The target is a DUF3237 family protein from Treponema bryantii.

Target sequence: MEKLFEINVHITGFNQVKSPEMTVNFISFDGYCDTPFFKGTIIEGGVDTQKFETGKDGTLSARYILKGKDNKDKDTFIFIENNGICKPDGTVTTVPCIITDNEKLRPIFAGKLSGKVVGVDTPEHDRIIIEIYKD

Starting minibinder sequence: SERRRRQEEIQRRALESAIELMRSMRRHGASEENLAQLLELYRSLVIRYWYAKRGKKPPPASGSDSVEELLRDPDFQREIQ

Predicted complex (target, then binder):
Amino acid sequence: MEKLFEINVHITGFNQVKSPEMTVNFISFDGYCDTPFFKGTIIEGGVDTQKFETGKDGTLSARYILKGKDNKDKDTFIFIENNGICKPDGTVTTVPCIITDNEKLRPIFAGKLSGKVVGVDTPEHDRIIIEIYKD
Amino acid sequence: SERRRRQEEIQRRALESAIELMRSMRRHGASEENLAQLLELYRSLVIRYWYAKRGKKPPPASGSDSVEELLRDPDFQREIQ
Repeated sequence: MEKLFEINVHITGFNQVKSPEMTVNFISFDGYCDTPFFKGTIIEGGVDTQKFETGKDGTLSARYILKGKDNKDKDTFIFIENNGICKPDGTVTTVPCIITDNEKLRPIFAGKLSGKVVGVDTPEHDRIIIEIYKD
Repeated sequence: SERRRRQEEIQRRALESAIELMRSMRRHGASEENLAQLLELYRSLVIRYWYAKRGKKPPPASGSDSVEELLRDPDFQREIQ
């Protein structure tokens, strides 16, 4: 299992809609990525949509686009969608899907991927790091 | 400031949602490890507000185990009952 990169996430909004059957959390974010093969930022629209029904599986779907440059200074876009299931006991599993317009980078993201949330304690308490791994 | 107030509101909403979810998880047999994993997902959203509303300082801003410290807090445990 190989770590491909880390995304530094900054939460910018938390909105909620409740019904008798379901609660939806709509979590907005921005952030950045700085790795040897790619440096960029999350463009407007990064969002995690979480849906919970009491006693049933919940769902998570984080979607965002990184805009930046590869290590040859080529303009590059990377789309990441991380979908997951939250079991009633709180167990979470996610499966990232990564698409890019950069032909050189596509093989790096091919195959089975996984994501891990790593907390970062900062004075502002407003950051999350997402680590992306390749099996 | 306006930015600080917005962040506090984000954190308040996140904490309320996390507590509600953790109460549900408890009712469905969640372990302490399951609760810690959820708090890790929400870490940056909830820790500051929890301690601030109780008039306390959060744990030191480092690579510390602030999630584990929160789970050991008796008041927090009562809240997620």

None of these binders has been made or tested, so every structure and binding effect is a computed prediction.

## Variant 1

Problem: Would ordering L38F give me a better binder than the starting design?

Solution: Yes, a better binder is predicted. In the binder's second helix, L38 has no lasting contact, whereas F38 packs against the target's F52 and C86. The larger ring probably reaches a hydrophobic patch that leucine misses. Binder L41 also gains contact with target V92. This variant becomes the reference, the best design so far, on which further mutations are made.

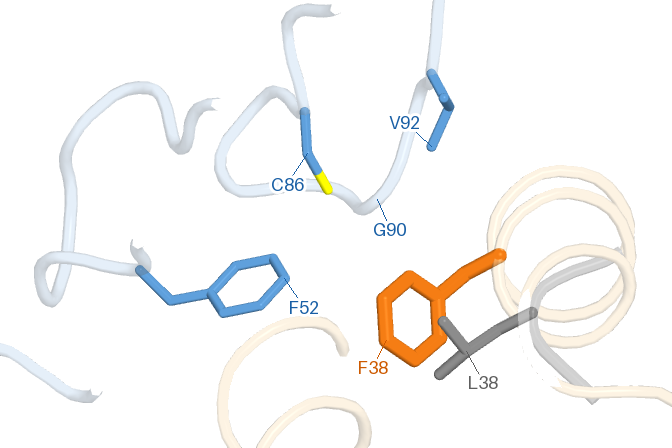
L38F beside target F52, C86, G90 and V92, with the old side chain gray, the new one orange and target residues blue. Only one of the repeated predictions is pictured each time, with dashes for its possible hydrogen bonds; only those that persist from model to model count as bonds in the text.

## Variant 2

Problem: Assume L41V were introduced. Is binding predicted to drop?

Solution: Yes, sharply. L41, in the second helix, rests on the target's V92, but with valine no reliable bound structure emerges. Valine is shorter and less suited to helices, so it may both leave a gap and loosen the helix. L41 stays.

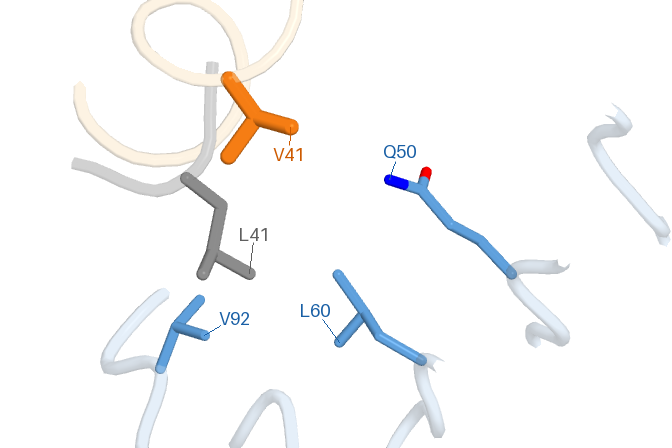
L41V with target Q50, L60 and V92.

## Variant 3

Problem: What's the binding verdict on Q7G, Q11Y, L45F and R48P together?

Solution: Unfavorable: weaker predicted binding. In the first helix, G7 loses glutamine's hydrogen bond to the target's I11 backbone, and Y11 loses those to the E124 and H125 backbone. In the second, F45 extends its packing from target I11 to F14 and I27, but P48 gives up the salt bridge to D121, and the binder shifts. Lost polar contacts and the poor helix formers glycine and proline may outweigh the added packing. The reference stands.

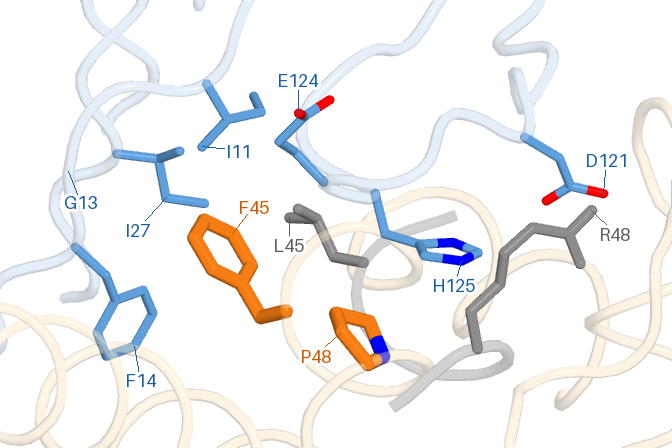
L45F and R48P with target I11, F14, I27, D121 and H125.

## Variant 4

Problem: Does H28L tend to improve or spoil binding?

Solution: It is predicted to spoil it. H28, in the first helix, lies against the target's loop residues G55 and P88, while leucine keeps only P88. A flat, polar ring may fit between these loops better than a branched, nonpolar side chain. H28 is retained.

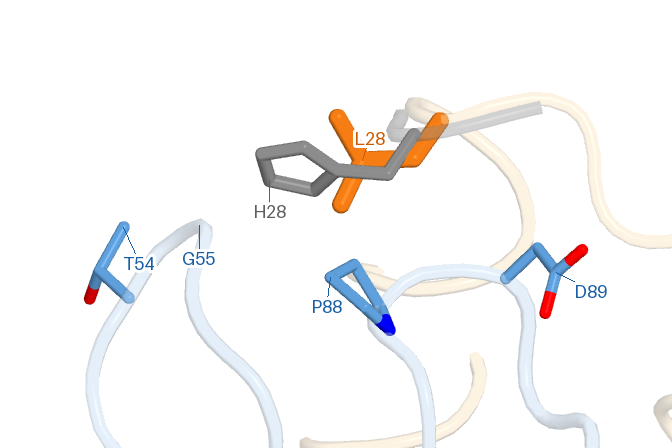
H28L with target T54, G55, P88 and D89.

## Variant 5

Problem: Are R6S, A14L and R48Q together likely to hurt the interaction?

Solution: Yes, the prediction is that they hurt it badly. In the reference, R6 only grazes target T12, A14 sits against target F14, and R48 pairs with D121 and packs against H125. The variant has no dependable placement on the target. Crowding by leucine and the loss of arginine's salt bridge are both plausible causes. The set is dropped.

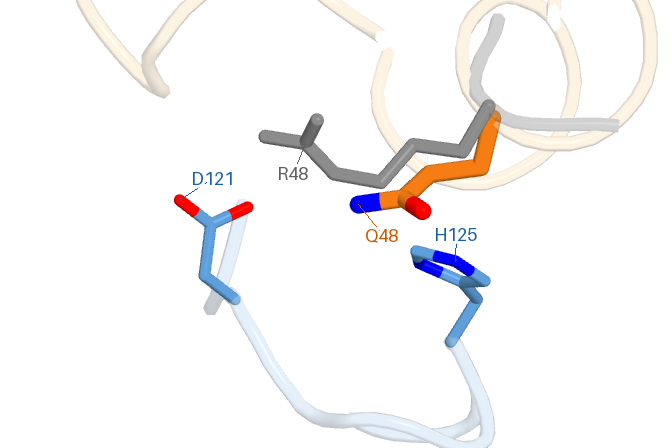
R48Q, laid onto the reference pose, with target D121 and H125.

## Variant 6

Problem: Say whether combining R6N, R13F and E20Y raises binding.

Solution: It doesn't; predicted binding falls steeply. All lie in the first helix, where R6 is marginal, R13 packs on the target's F14 and hydrogen-bonds to its backbone, and E20 forms a salt bridge with target K18. The bound arrangement becomes uncertain, perhaps because phenylalanine cannot supply the hydrogen bond nor tyrosine the negative charge. The reference is unchanged.

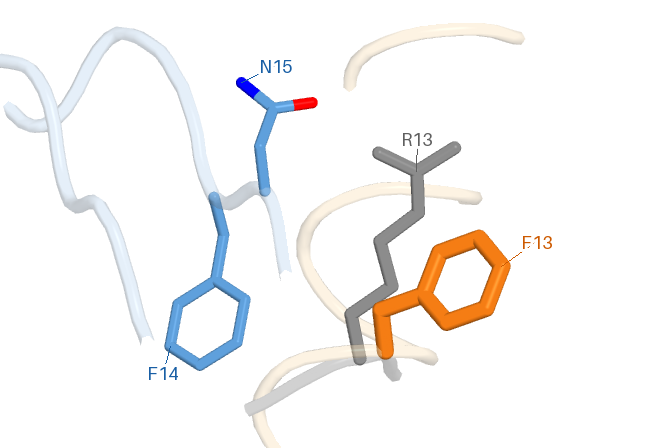
R13F, laid onto the reference pose, with target F14 and N15.

## Variant 7

Problem: Would S17F, L21Q and M25Q together give me a better binder than I have now?

Solution: Yes, according to the prediction. In the first helix, F17 trades serine's hydrogen bonds to target Q16 and N25 for packing across F14, T23, N25 and F52. Q21 still touches target F52, and Q25 still touches D89 and G90. The binder shifts, releasing Q7's contacts while its R43 pairs with target D121. The ring's broad coverage of the strands is a plausible source of the gain, though it is not tested alone. This is the new reference.

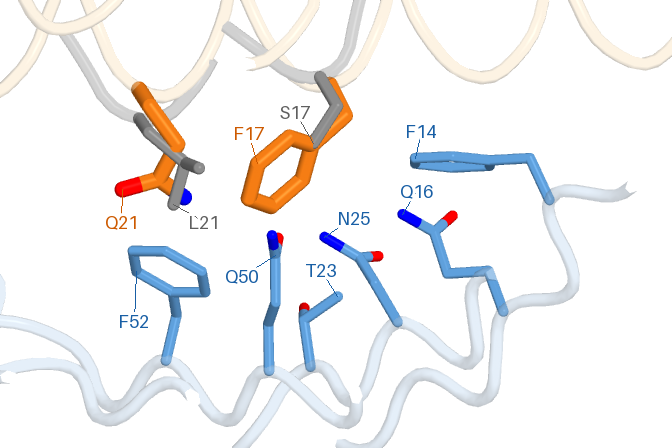
S17F and L21Q with target F14, Q16, T23, N25 and F52.

## Variant 8

Problem: Assume I47Y were introduced. Is binding predicted to drop?

Solution: No, it is predicted to stay about level. I47, in the second helix, packs against target H125, while tyrosine finds no stable partner. Binder R43 and A61 also lose hold of target D121. The contacts don't explain why this costs so little. The reference keeps I47.

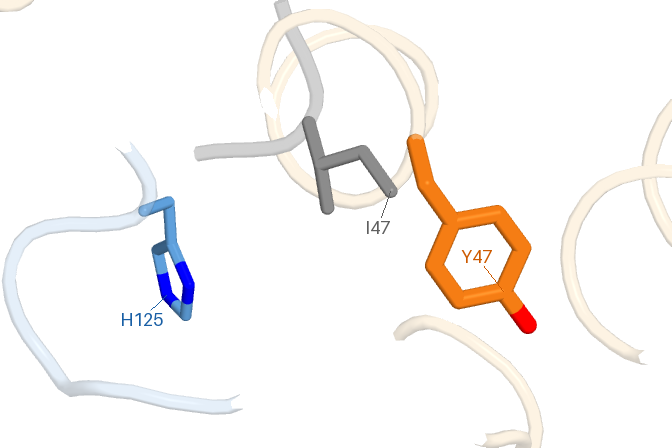
I47Y with target H125.

## Variant 9

Problem: What's the binding verdict on A30N, S44W, P59D and S66I together?

Solution: Unfavorable: much weaker predicted binding. Loop residue N30 keeps alanine's contact with target D89. In the second helix, W44 still touches target D126 and I128 but exchanges R127 for I11. Loop residue D59 loses proline's backbone hydrogen bond to target H125, and I66, in the third helix, loses serine's hydrogen bonds to D121. Weaker anchoring to this target loop, along with tryptophan's bulk, may be responsible. None is kept.

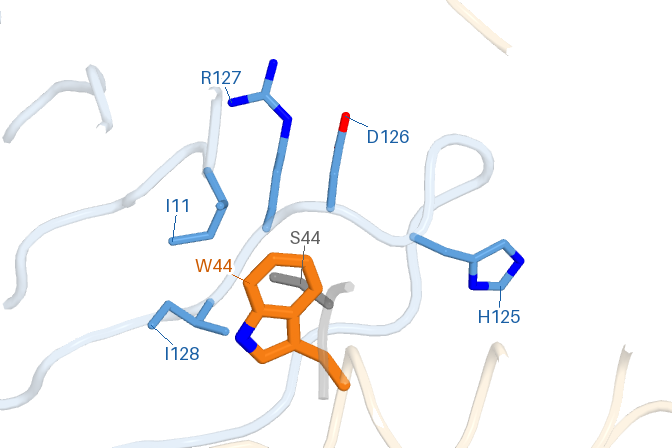
S44W with target I11, D126, R127 and I128.

## Variant 10

Problem: Does the combination F38N, R43K and A61P tend to improve or spoil binding?

Solution: It is expected to spoil it severely. N38 hydrogen-bonds to the target's G90 backbone but abandons F52 and C86. K43, also in the second helix, only brushes target G119 and D121, losing arginine's salt bridge. Loop residue P61 keeps alanine's contacts. Given variant 1, removing the ring at 38 probably contributes. The reference holds.

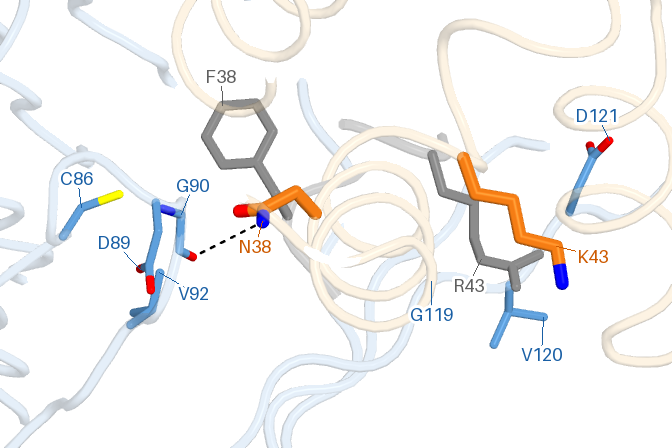
R43K and F38N with target C86, G90, G119 and D121.

## Variant 11

Problem: Is A14H likely to hurt the interaction?

Solution: Yes, it is predicted to hurt. Binder A14, in the first helix, packs against target F14. Histidine keeps that contact and adds I27, but binder I10 and F17 both come off target F14. Despite new hydrogen bonds from binder R6 and Q7, the larger side chain seems to disturb its neighbors' packing, which would also fit A14L in variant 5. A14 stays.

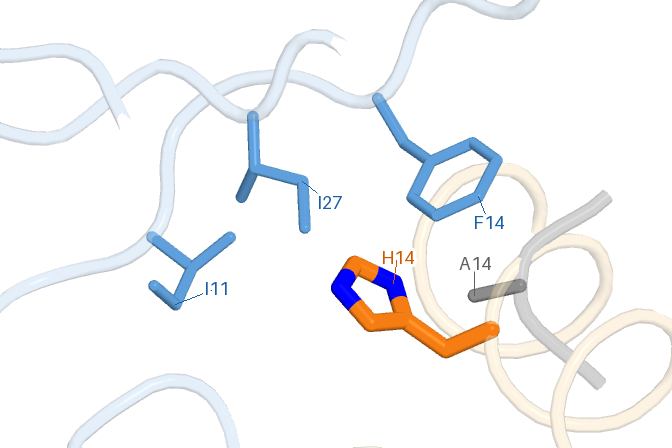
A14H with target I11, F14 and I27.

## Variant 12

Problem: Say whether combining I10T, H28M and S44R raises binding.

Solution: It doesn't; it lowers predicted binding greatly. T10 keeps isoleucine's contacts with target G13 and F14, and M28 keeps histidine's with P88. R44 leaves target R127 and I128 for H125, which binder R48 no longer packs against. As with tryptophan in variant 9, a large residue may fit poorly at 44, though neither is tested alone. The set is discarded.

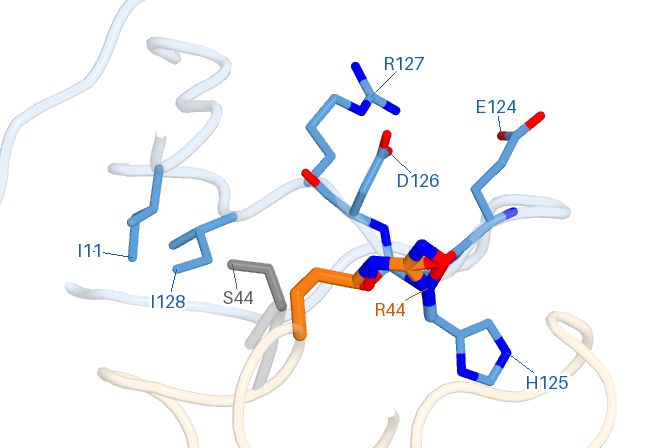
S44R with target H125, D126, R127 and I128.

## Variant 13

Problem: Would A30Y, N34R, I47H and A61K together give me a better binder?

Solution: No, a far worse one is predicted, with no trustworthy bound structure. In the reference, A30 touches target D89, N34 skims the same turn, I47 meets H125, and A61 lies along D121, T122 and P123. Larger side chains may crowd these target loops, but no single cause can be identified. The reference remains.

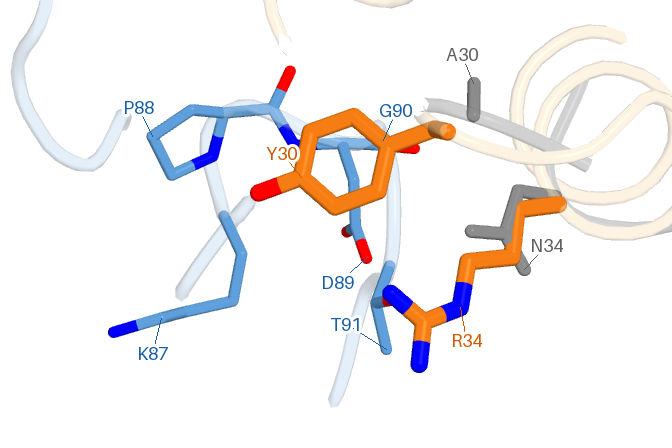
N34R and A30Y, laid onto the reference pose, with target P88, D89, G90 and T91.

## Variant 14

Problem: Assume R13Q, E40M, R43E and G63A were introduced. Is binding predicted to drop?

Solution: No, it is predicted to rise. Q13 keeps arginine's packing on target F14. M40 replaces a hydrogen bond to the target's G119 backbone with packing on V117 and V118, a natural match for methionine. E43 gives up the D121 salt bridge and hydrogen-bonds to target H125. In the third helix, A63 packs on target G119 and bonds to D121 through its backbone, where glycine hardly made contact. Binder P60 and A61 add backbone hydrogen bonds to the same loop. The gain belongs to the set, which becomes the reference.

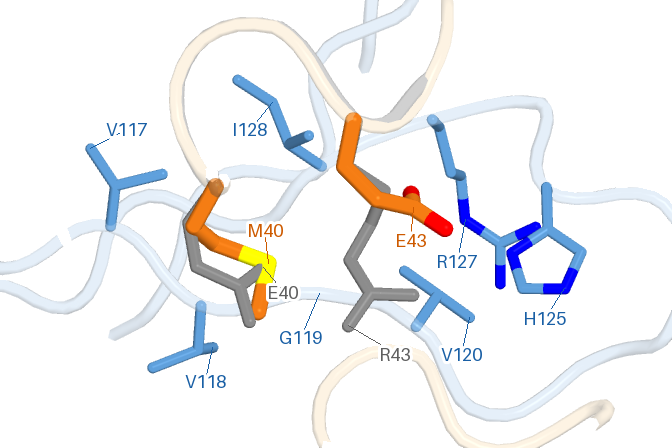
R43E and E40M with target V117, V118, G119 and H125.

## Variant 15

Problem: What's the binding verdict on A63E?

Solution: Unfavorable: weaker predicted binding. Glutamate loses alanine's contacts with target G119 and D121, and binder E43 lets go of target H125. A longer, negative side chain is probably unwelcome beside this acidic loop. A63 is retained.

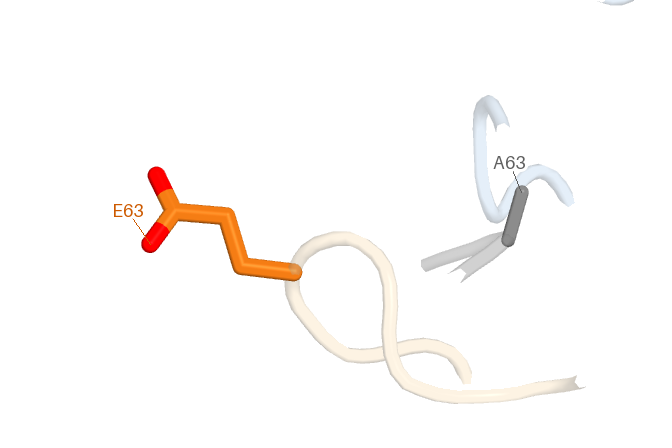
A63E, with the old binder laid onto the new pose and no target residue near enough to draw.

## Variant 16

Problem: Does the combination I10W, F17I, Q25M and R48T tend to improve or spoil binding?

Solution: It is predicted to spoil it badly, leaving no credible bound arrangement. In the reference, I10 touches target F14, F17 covers T23, N25 and F52, Q25 meets D89 and G90, and R48 holds E124 and H125. Q25M merely restores the starting residue, so bulk at 10, the lost ring at 17 and shorter reach at 48 are likelier suspects. None is carried forward.

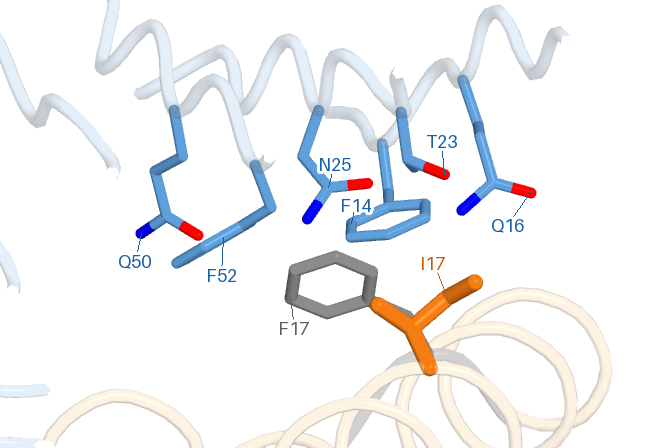
F17I with target F14, T23, N25 and F52.

## Variant 17

Problem: Are F17W, E20R, A63G and S64A together likely to hurt the interaction?

Solution: Yes, predicted binding suffers heavily. W17 adds target F14 and Q16 to phenylalanine's contacts, but binder F38 loses target F52. R20 puts a positive charge next to target K18, replacing a salt bridge with likely repulsion. G63 loses alanine's hold on target G119 and D121, while position 64 stays marginal. The wider contact at 17 apparently cannot offset these losses. The reference stands.

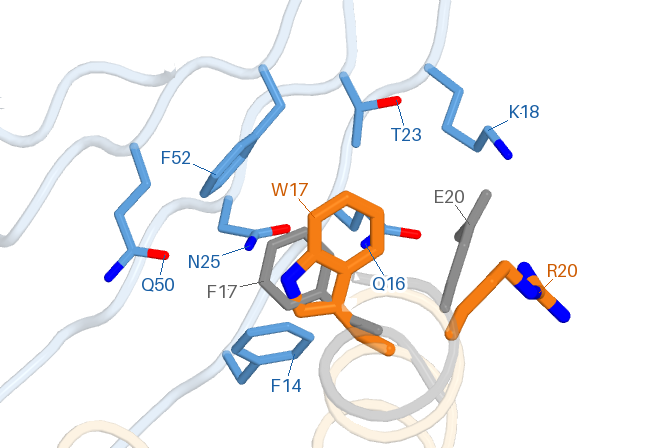
F17W and E20R with target F14, Q16, K18, T23, N25 and F52.

## What the target wants

The best design is variant 14, carrying R13Q, S17F, L21Q, M25Q, L38F, E40M, R43E and G63A. It is predicted to bind far better than the starting design, with a confidently modelled interface.

Final sequence: SERRRRQEEIQRQALEFAIEQMRSQRRHGASEENLAQFLMLYESLVIRYWYAKRGKKPPPASASDSVEELLRDPDFQREIQ

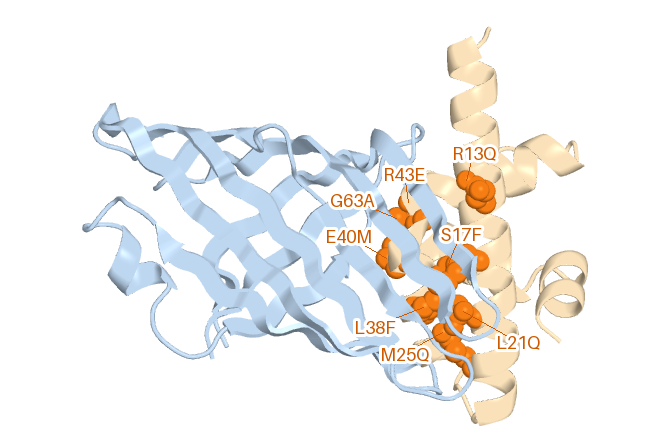
The final complex, with the target pale blue, the binder pale orange and side chains that differ from the start as orange spheres.

On the target's strands, the predictions favor hydrophobic packing. Single mutations support phenylalanine at binder position 38, against target F52 and C86, and leucine at 41, which ends up against V117. They also favor a small alanine at 14, facing target F14. Binder F17, over target T23, N25 and F52, and M40, on V117 and V118, have support only as parts of groups. Binder I10, Y42 and L45 complete the packing around target F14.

Around this core, the predictions favor polar partners and close fits: binder H28 against target P88, E20 paired with K18, and E43 and R48 at H125. Small residues at 44 and 63, with backbone hydrogen bonds from 60, 61 and 63, suit the target loop from G119 to R127. Of these, only 28 and 63 are tested alone.

The predictions argue against valine at 41, leucine at 28, added bulk at 14 and glutamate at 63. Less directly, they disfavor large residues at 44, a positive charge facing target K18, and replacing R48.